# Swapping side chains on a minibinder against a Sulfolobaceae DNA primase

The most distinctive residue of this site was a phenylalanine on a target helix, set among valines, leucines and isoleucines, with charged loops on either side. The target was a DNA primase from Sulfolobaceae, possibly just one domain of it, and the binder was a 67-residue miniprotein. All structures and effects described here came from a computational model and have not been verified by measurement.

Target sequence: MRKLSLEEYLNEYLPKLNDEETYLFYLISRDREAKRQGLRIDKVLYRIWDVEPLKAVKILSAIRDNVEFEVKGIKIRKEWIKIMHVLNPVNISKASKEAVVRFLQECEKKPDISKILFSELPRHIDFKIFMVDIDSKDRKIIEQMKGLKPRLVLTTRRGFHIHFWREDLEDPHVLFALKDVEIKTRDSIEYVPINQGVFTPEAYEITDVEEIYSLLD

Starting binder: QRSDIFFPAKNKKSARRGEKFLKSVPKATIVEIFETDDSVILILRIRDDGEEVIAFIFLDRDQFRRR

In silico complex, binder last:
């Protein structure tokens, strides 16, 4: 089990892009305790695409540190702001062509190109990675995945995200039989493994789910 | 000189011309969006046969206002 640096995660681990593809990076307002208190603060605050991943993360970090946001009259606290990315590559060329075509077809109706583009993006995801979202540190939940071939575990505040690449799975249906987990697919979002305020997600390259036992402490 | 391409969408005919062009190119990416109350400017990167060109799509909302 090897801990990946940010650069190793972004430039070596993530699937290689073809010349039509990008990674979509997000600045997201999200907080579990704020939601529990009834505050409606969930929102994508900013998006970056078509930029080298490390540069995108640096730009979003600067925006998080220097820009004040408000959602539905609520001033967004910096600890609520996460830097995340769409886990799978997005075919931005196909999404762009379809978005511009729709924009021009609707030109008399004051079309919102950003809204159109971001409604097209989920339709053009190059689905390569399943994410198993575990919101606990229970060893029994991890034991269910013995014999599967993971590539990465990312630590979260309360649990783990485990990445299974589709090419490594003979039958992906086995993932949907797992109990007490959430299976995230095509348009899943993942933390960038950097300081997120209240916690720092860490990415570990693994070849066996049993390696995760050392992170349970 | 690189051949920049401009598609002013002043009416349905000019918008349709831009639409036909976009359908004819193999690869296009929106790289910038500039939007005001009055206008939208899209900057596209077009790739065809290893060549890269920049295209601009301009929509002036005042040209489409009802009278």
């Amino acid at each position: 089990m090897r801990k990946l640096s940010l650069e190793e995660y972004l430039n070596e681990y993530l699937p290689k892009l073809n010349d039509e593809e990008t990674y979509l990076f997000y600045l997201i307002s999200r907080d579990r305790e704020a939601k529990r208190q009834g505050l409606r603060i969930d929102k994508v605050l900013y998006r970056i695409w078509d930029v080298e991943p490390l540069k995108a993360v640096k730009i979003l970090s600067a925006i998080r540190d220097n820009v004040e946001f408000e959602v539905k009259g609520i001033k967004i606290r910096k600890e609520w702001i996460k830097i995340m990315h769409v886990l799978n590559p997005v075919n931005i060329s196909k999404a762009s062509k379809e978005a511009v075509v729709r924009f021009l077809q609707e030109c008399e109706k004051k079309p919102d190109i950003s809204k159109i583009l971001f409604s097209e993006l989920p339709r053009h995801i190059d689905f390569k990675i399943f994410m198993v979202d575990i919101d606990s540190k229970d060893r029994k939940i991890i034991e269910q995945m013995k014999g599967l071939k993971p590539r990465l575990v990312l630590t979260t505040r309360r649990g783990f995200h485990i990445h299974f690449w589709r090419e490594d799975l003979e039958d992906p249906h086995v993932l949907f039989a797992l109990k007490d987990v959430e299976i995230k697919t095509r348009d899943s979002i993942e933390y960038v493994p950097i300081n997120q305020g209240v916690f720092t997600p860490e990415a570990y390259e693994i070849t066996d789910v049993e390696e995760i036992y050392s992170l349970l402490d | 000189q690189r051949s920049d391409i401009f598609f002013p969408a002043k009416n349905k005919k000019s918008a349709r011309r831009g639409e036909k062009f976009l359908k004819s190119v193999p690869k296009a990416t929106i790289v910038e969006i500039f939007e005001t109350d009055d206008s939208v400017i899209l900057i596209l990167r077009i790739r065809d046969d290893g060549e890269e060109v920049i295209a601009f799509i301009f929509l002036d909302r005042d040209q489409f206002r009802r009278r």

The binder laid its sheet over that phenylalanine, target F103, while its second strand made backbone hydrogen bonds to target W49, S93 and S96. Each variant was compared with the reference, meaning the best design up to that point. All swaps were in the binder.

## E35Q

Under E35Q, the predicted interaction with the target was strongly favoured. On strand 2, E35 had held a negative charge close to target D112. Glutamine packed against D112 and hydrogen-bonded to it and to the backbone of target I113. The neutral amide probably turned a repulsion into an attraction. This variant became the reference.

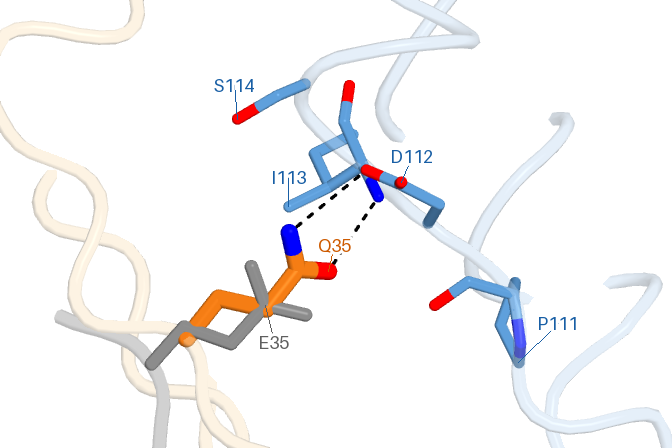
E35Q beside target D112 and I113, with the old side chain gray, the new one orange and target residues blue. The close-ups each come from a single predicted structure, whose polar contacts are dashed; some don't hold up in repeat predictions, and the text doesn't count them.

## R47S and R66Q

With R47S and R66Q, modelled recognition of the target deteriorated. R47 on strand 3 had only grazed target D19, as had loop residue R66 with target E108, and neither replacement kept a steady contact. Losing positive charge near these acids may have mattered, but the two effects could not be separated.

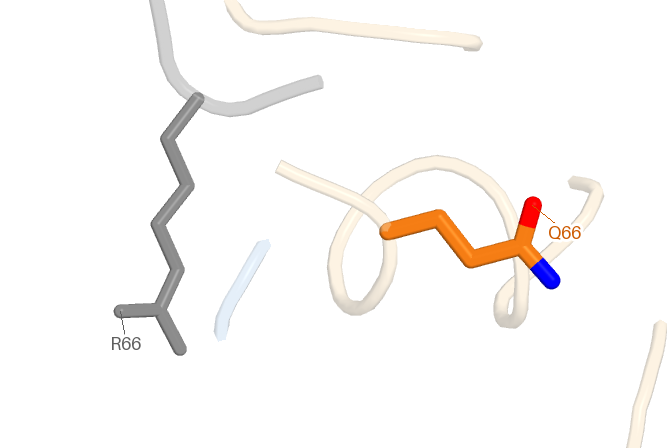
R66Q, with the old binder laid onto the new pose and no target residue near enough to draw.

## E19L

The computed verdict on E19L was a loss. E19 on helix 1 had packed against target V101 and Q105 and hydrogen-bonded to Q105. Leucine added target L104 but could not make that bond, and binder K23 lost touch with V101. The extra packing apparently did not cover those losses.

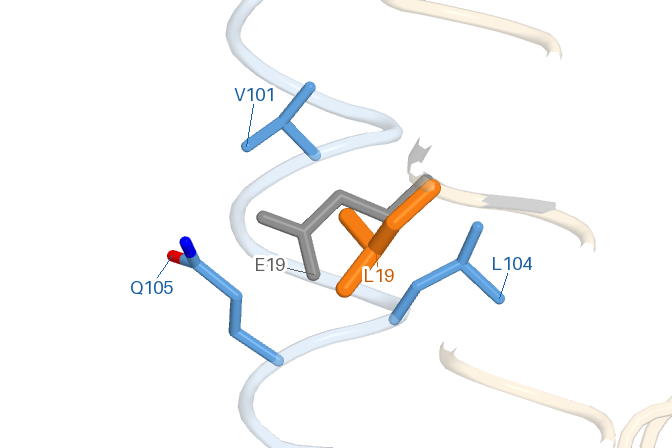
E19L with target V101, L104 and Q105.

## A15K and F64L

In the model, A15K with F64L appeared to impair binding severely. On helix 1, A15 had just brushed target L104 and C107, whereas lysine packed on C107 and formed a salt bridge with target E108. On helix 2, L64 kept the phenylalanine's contacts with C107 and E108.

However, binder K12 lost its own bridge to E108, and binder E19 and K23 came off target V101. The new lysine may have competed with K12, though neither swap could be blamed alone.

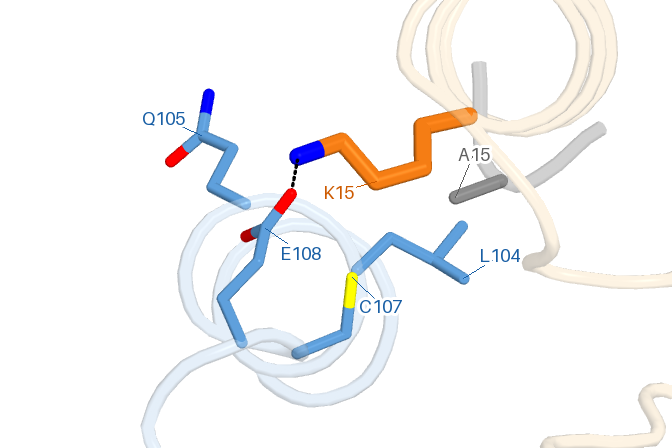
A15K with target L104, C107 and E108.

## R61F

After R61F, the binder was predicted to bind more loosely. R61 on helix 2 had packed on target K110 and hydrogen-bonded to the backbone of target P111. Phenylalanine packed on both and on F103, but had no donor for the bond. Binder Q35 also traded target D112 for the P111 backbone, so the ring seemed to disrupt a useful polar arrangement.

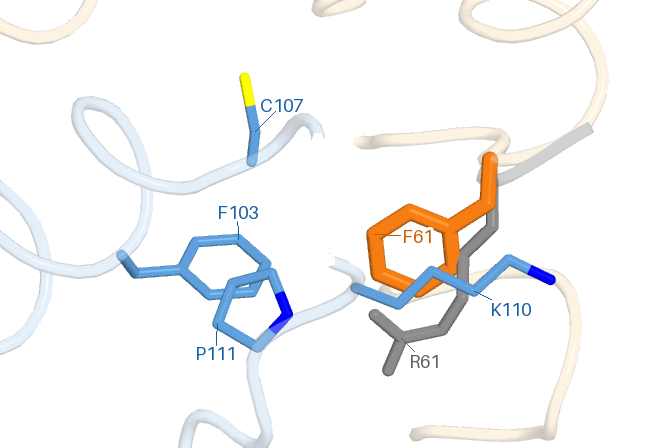
R61F with target F103, K110 and P111.

## K27H

K27H was about neutral for predicted binding. K27 on strand 2 had packed on target D19 and E20, with a salt bridge to D19. Histidine kept only E20, while binder V31 picked up target D50. The bridge therefore looked dispensable, but the reference stayed as it was.

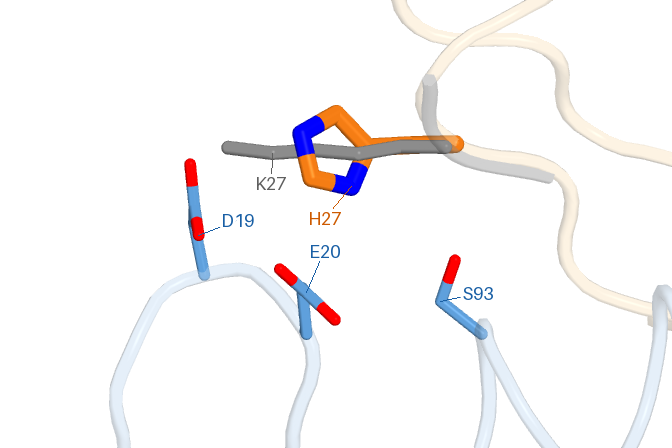
K27H with target D19, E20 and S93.

## F64H

Under F64H, the modelled interaction was disfavoured. Phenylalanine had rested on target C107 and E108, whereas histidine found no steady contact, and binder K12 lost its bridge to E108. A smaller, more polar ring was presumably a poor substitute on this patch.

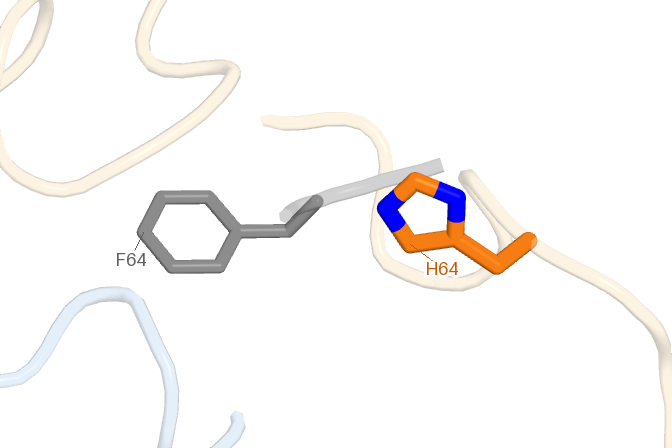
F64H, with the old binder laid onto the new pose and no target residue close enough to show.

## K23R and T29I

Once K23R and T29I were made, predicted recognition improved. R23 on helix 1 packed on target V101 just as lysine had. On strand 2, T29 had touched only target I92, while isoleucine also reached target D50 and S93. Nearby, binder R47 gained a salt bridge to target D19, and binder K27 exchanged its earlier contacts for a hydrogen bond to the D19 backbone.

Broader packing at position 29 was a plausible explanation, but neither swap was tested alone. Both joined E35Q in the new reference.

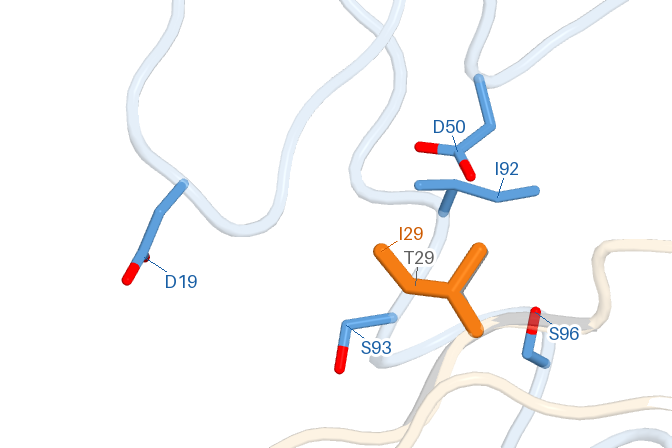
T29I with target D50, I92 and S93.

## F64V

For F64V, the model's verdict was a loss. Valine still touched target C107 and E108, and a little packing appeared elsewhere, so the contacts did not explain the result. Possibly the small side chain covered less surface than the ring.

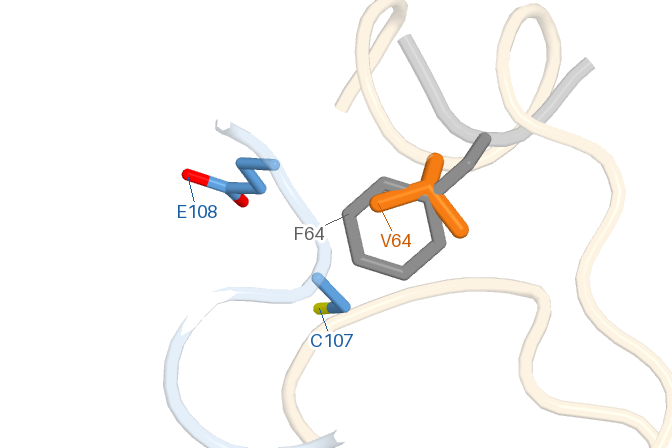
F64V with target C107 and E108.

## E32Q

E32Q appeared to weaken predicted binding. Neither side chain at this strand 2 position had a steady target contact. Binder R65 even ceased to sit near the like charge of target K110, which left no evident reason for the decline.

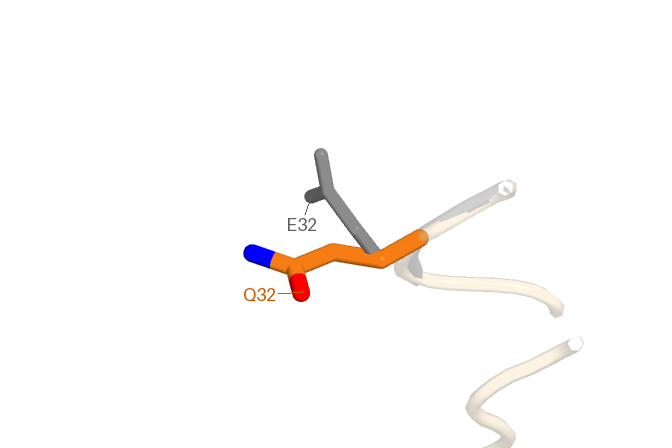
E32Q, with no target residue within drawing range.

## L42I and R61F

After L42I and R61F, binding was expected to be looser. I42 on strand 3 kept leucine's contacts with target F103 and I113. F61 packed on target F103 and K110 but again gave up the P111 backbone bond, and binder Q35 again lost its bond to target D112. Binder I29 and I57 also left target D50 and L104, respectively. Since R61F had already fared worse alone, this said little about L42I.

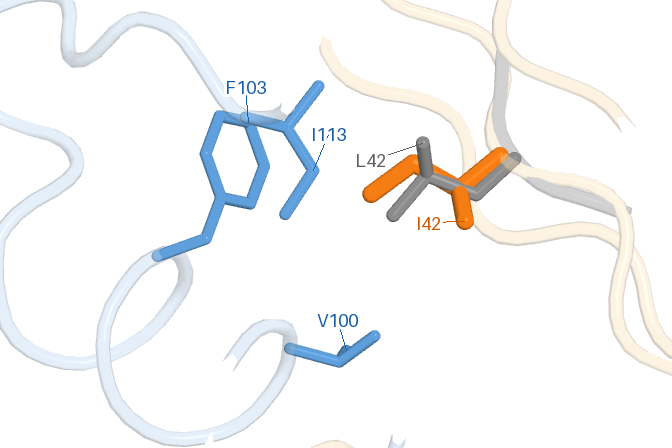
L42I with target V100, F103 and I113.

## K27L

K27L was a large loss for predicted binding. Lysine had been hydrogen-bonding to the backbone of target D19, and with leucine the model could not place the binder reliably. As histidine had been tolerated in an earlier reference, this acidic edge probably needed polarity more than a full charge.

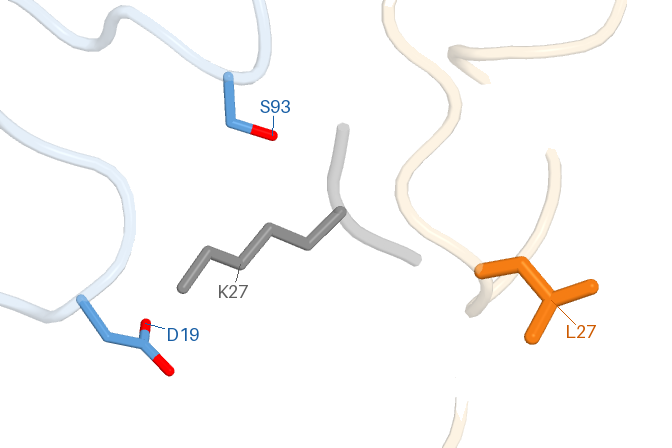
K27L near target D19 and S93, with the variant laid onto the earlier design's pose.

## E19L with R23 and I29 present

Under E19L on the updated reference, the computed interaction was strongly disfavoured. Leucine again gained target L104 and lost the hydrogen bond to target Q105, and binder R23 came off target V101. The repeated pattern suggested that glutamate helped seat helix 1.

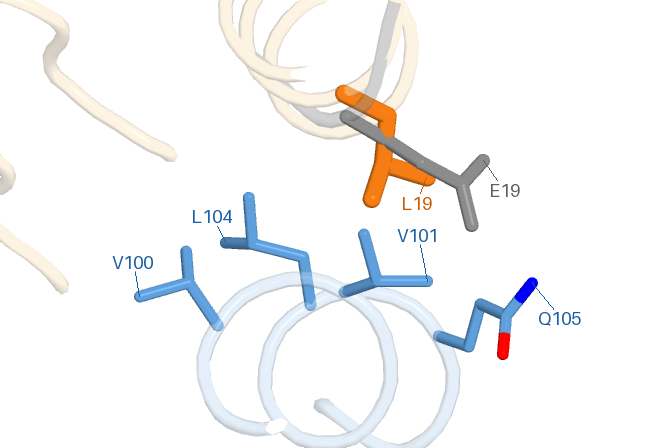
E19L with target V100, V101, L104 and Q105.

## I33R and L42H

With I33R and L42H, predicted recognition deteriorated sharply. I33 on strand 2 had packed on target I113, and L42 on both I113 and F103. The variant had no dependable pose, so its contacts were unknown. Charged or polar groups probably suited this hydrophobic centre badly, though either swap could have been responsible.

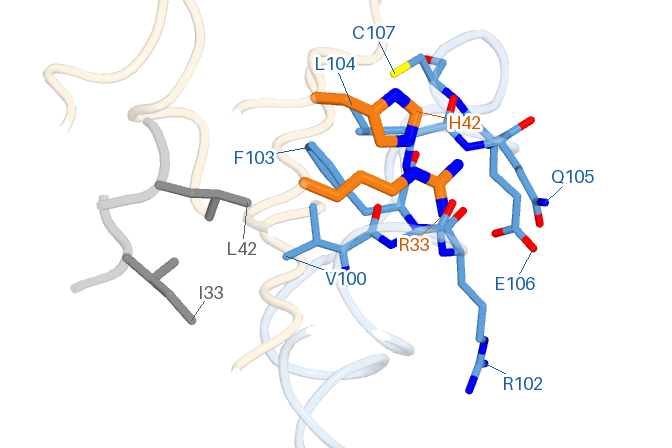
L42H and I33R with target residues V100 through C107, the variant laid onto the earlier design's pose.

## V40A

The computed verdict on V40A was a heavy loss. Both valine and alanine at this strand 3 position touched target F103, and no contact changed elsewhere. Removing two methyl groups may have left a gap beside the ring or weakened the strand, since alanine favours sheets less than valine does.

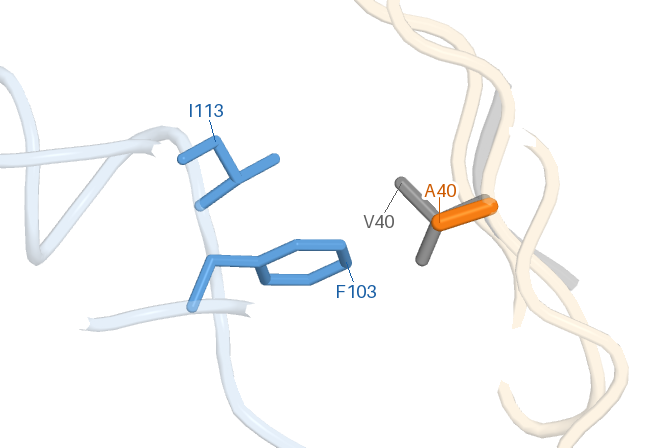
V40A with target F103 and I113.

## What this target wanted from a binder

The best design carried E35Q, K23R and T29I. It was predicted to bind far better than the start, with a confidently modelled interface.

Final binder: QRSDIFFPAKNKKSARRGEKFLRSVPKAIIVEIFQTDDSVILILRIRDDGEEVIAFIFLDRDQFRRR

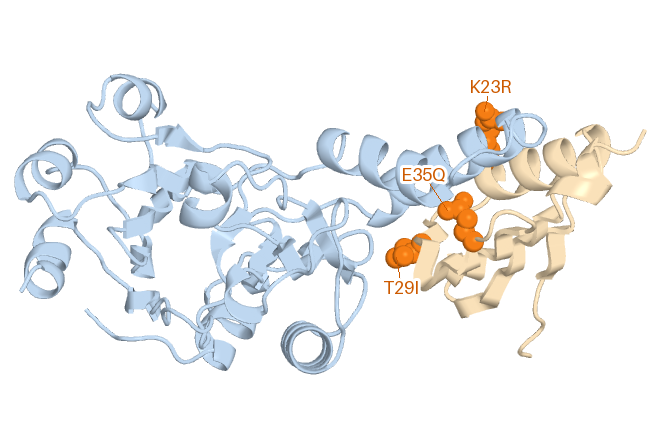
The whole final complex, with the target pale blue, the binder pale orange and side chains that differ from the start as orange spheres.

The predictions favoured a well-filled hydrophobic centre, with binder V40, L42 and I33 over target F103 and I113. Binder I30, I57 and L59 extended that surface, although they were never varied. Phenylalanine was preferred at binder position 64, against target C107 and E108, and I29 with R23 did well as a pair.

Around the rim, the model favoured hydrogen-bonding side chains: a neutral amide at binder position 35 facing target D112, E19 facing target Q105, R61 facing the target P111 backbone, and lysine or histidine at 27 near target D19 and E20. It argued against an acid beside D112, hydrophobic replacements for those rim residues, and smaller or polar side chains in the centre. Extra packing did not pay when it cost a rim hydrogen bond.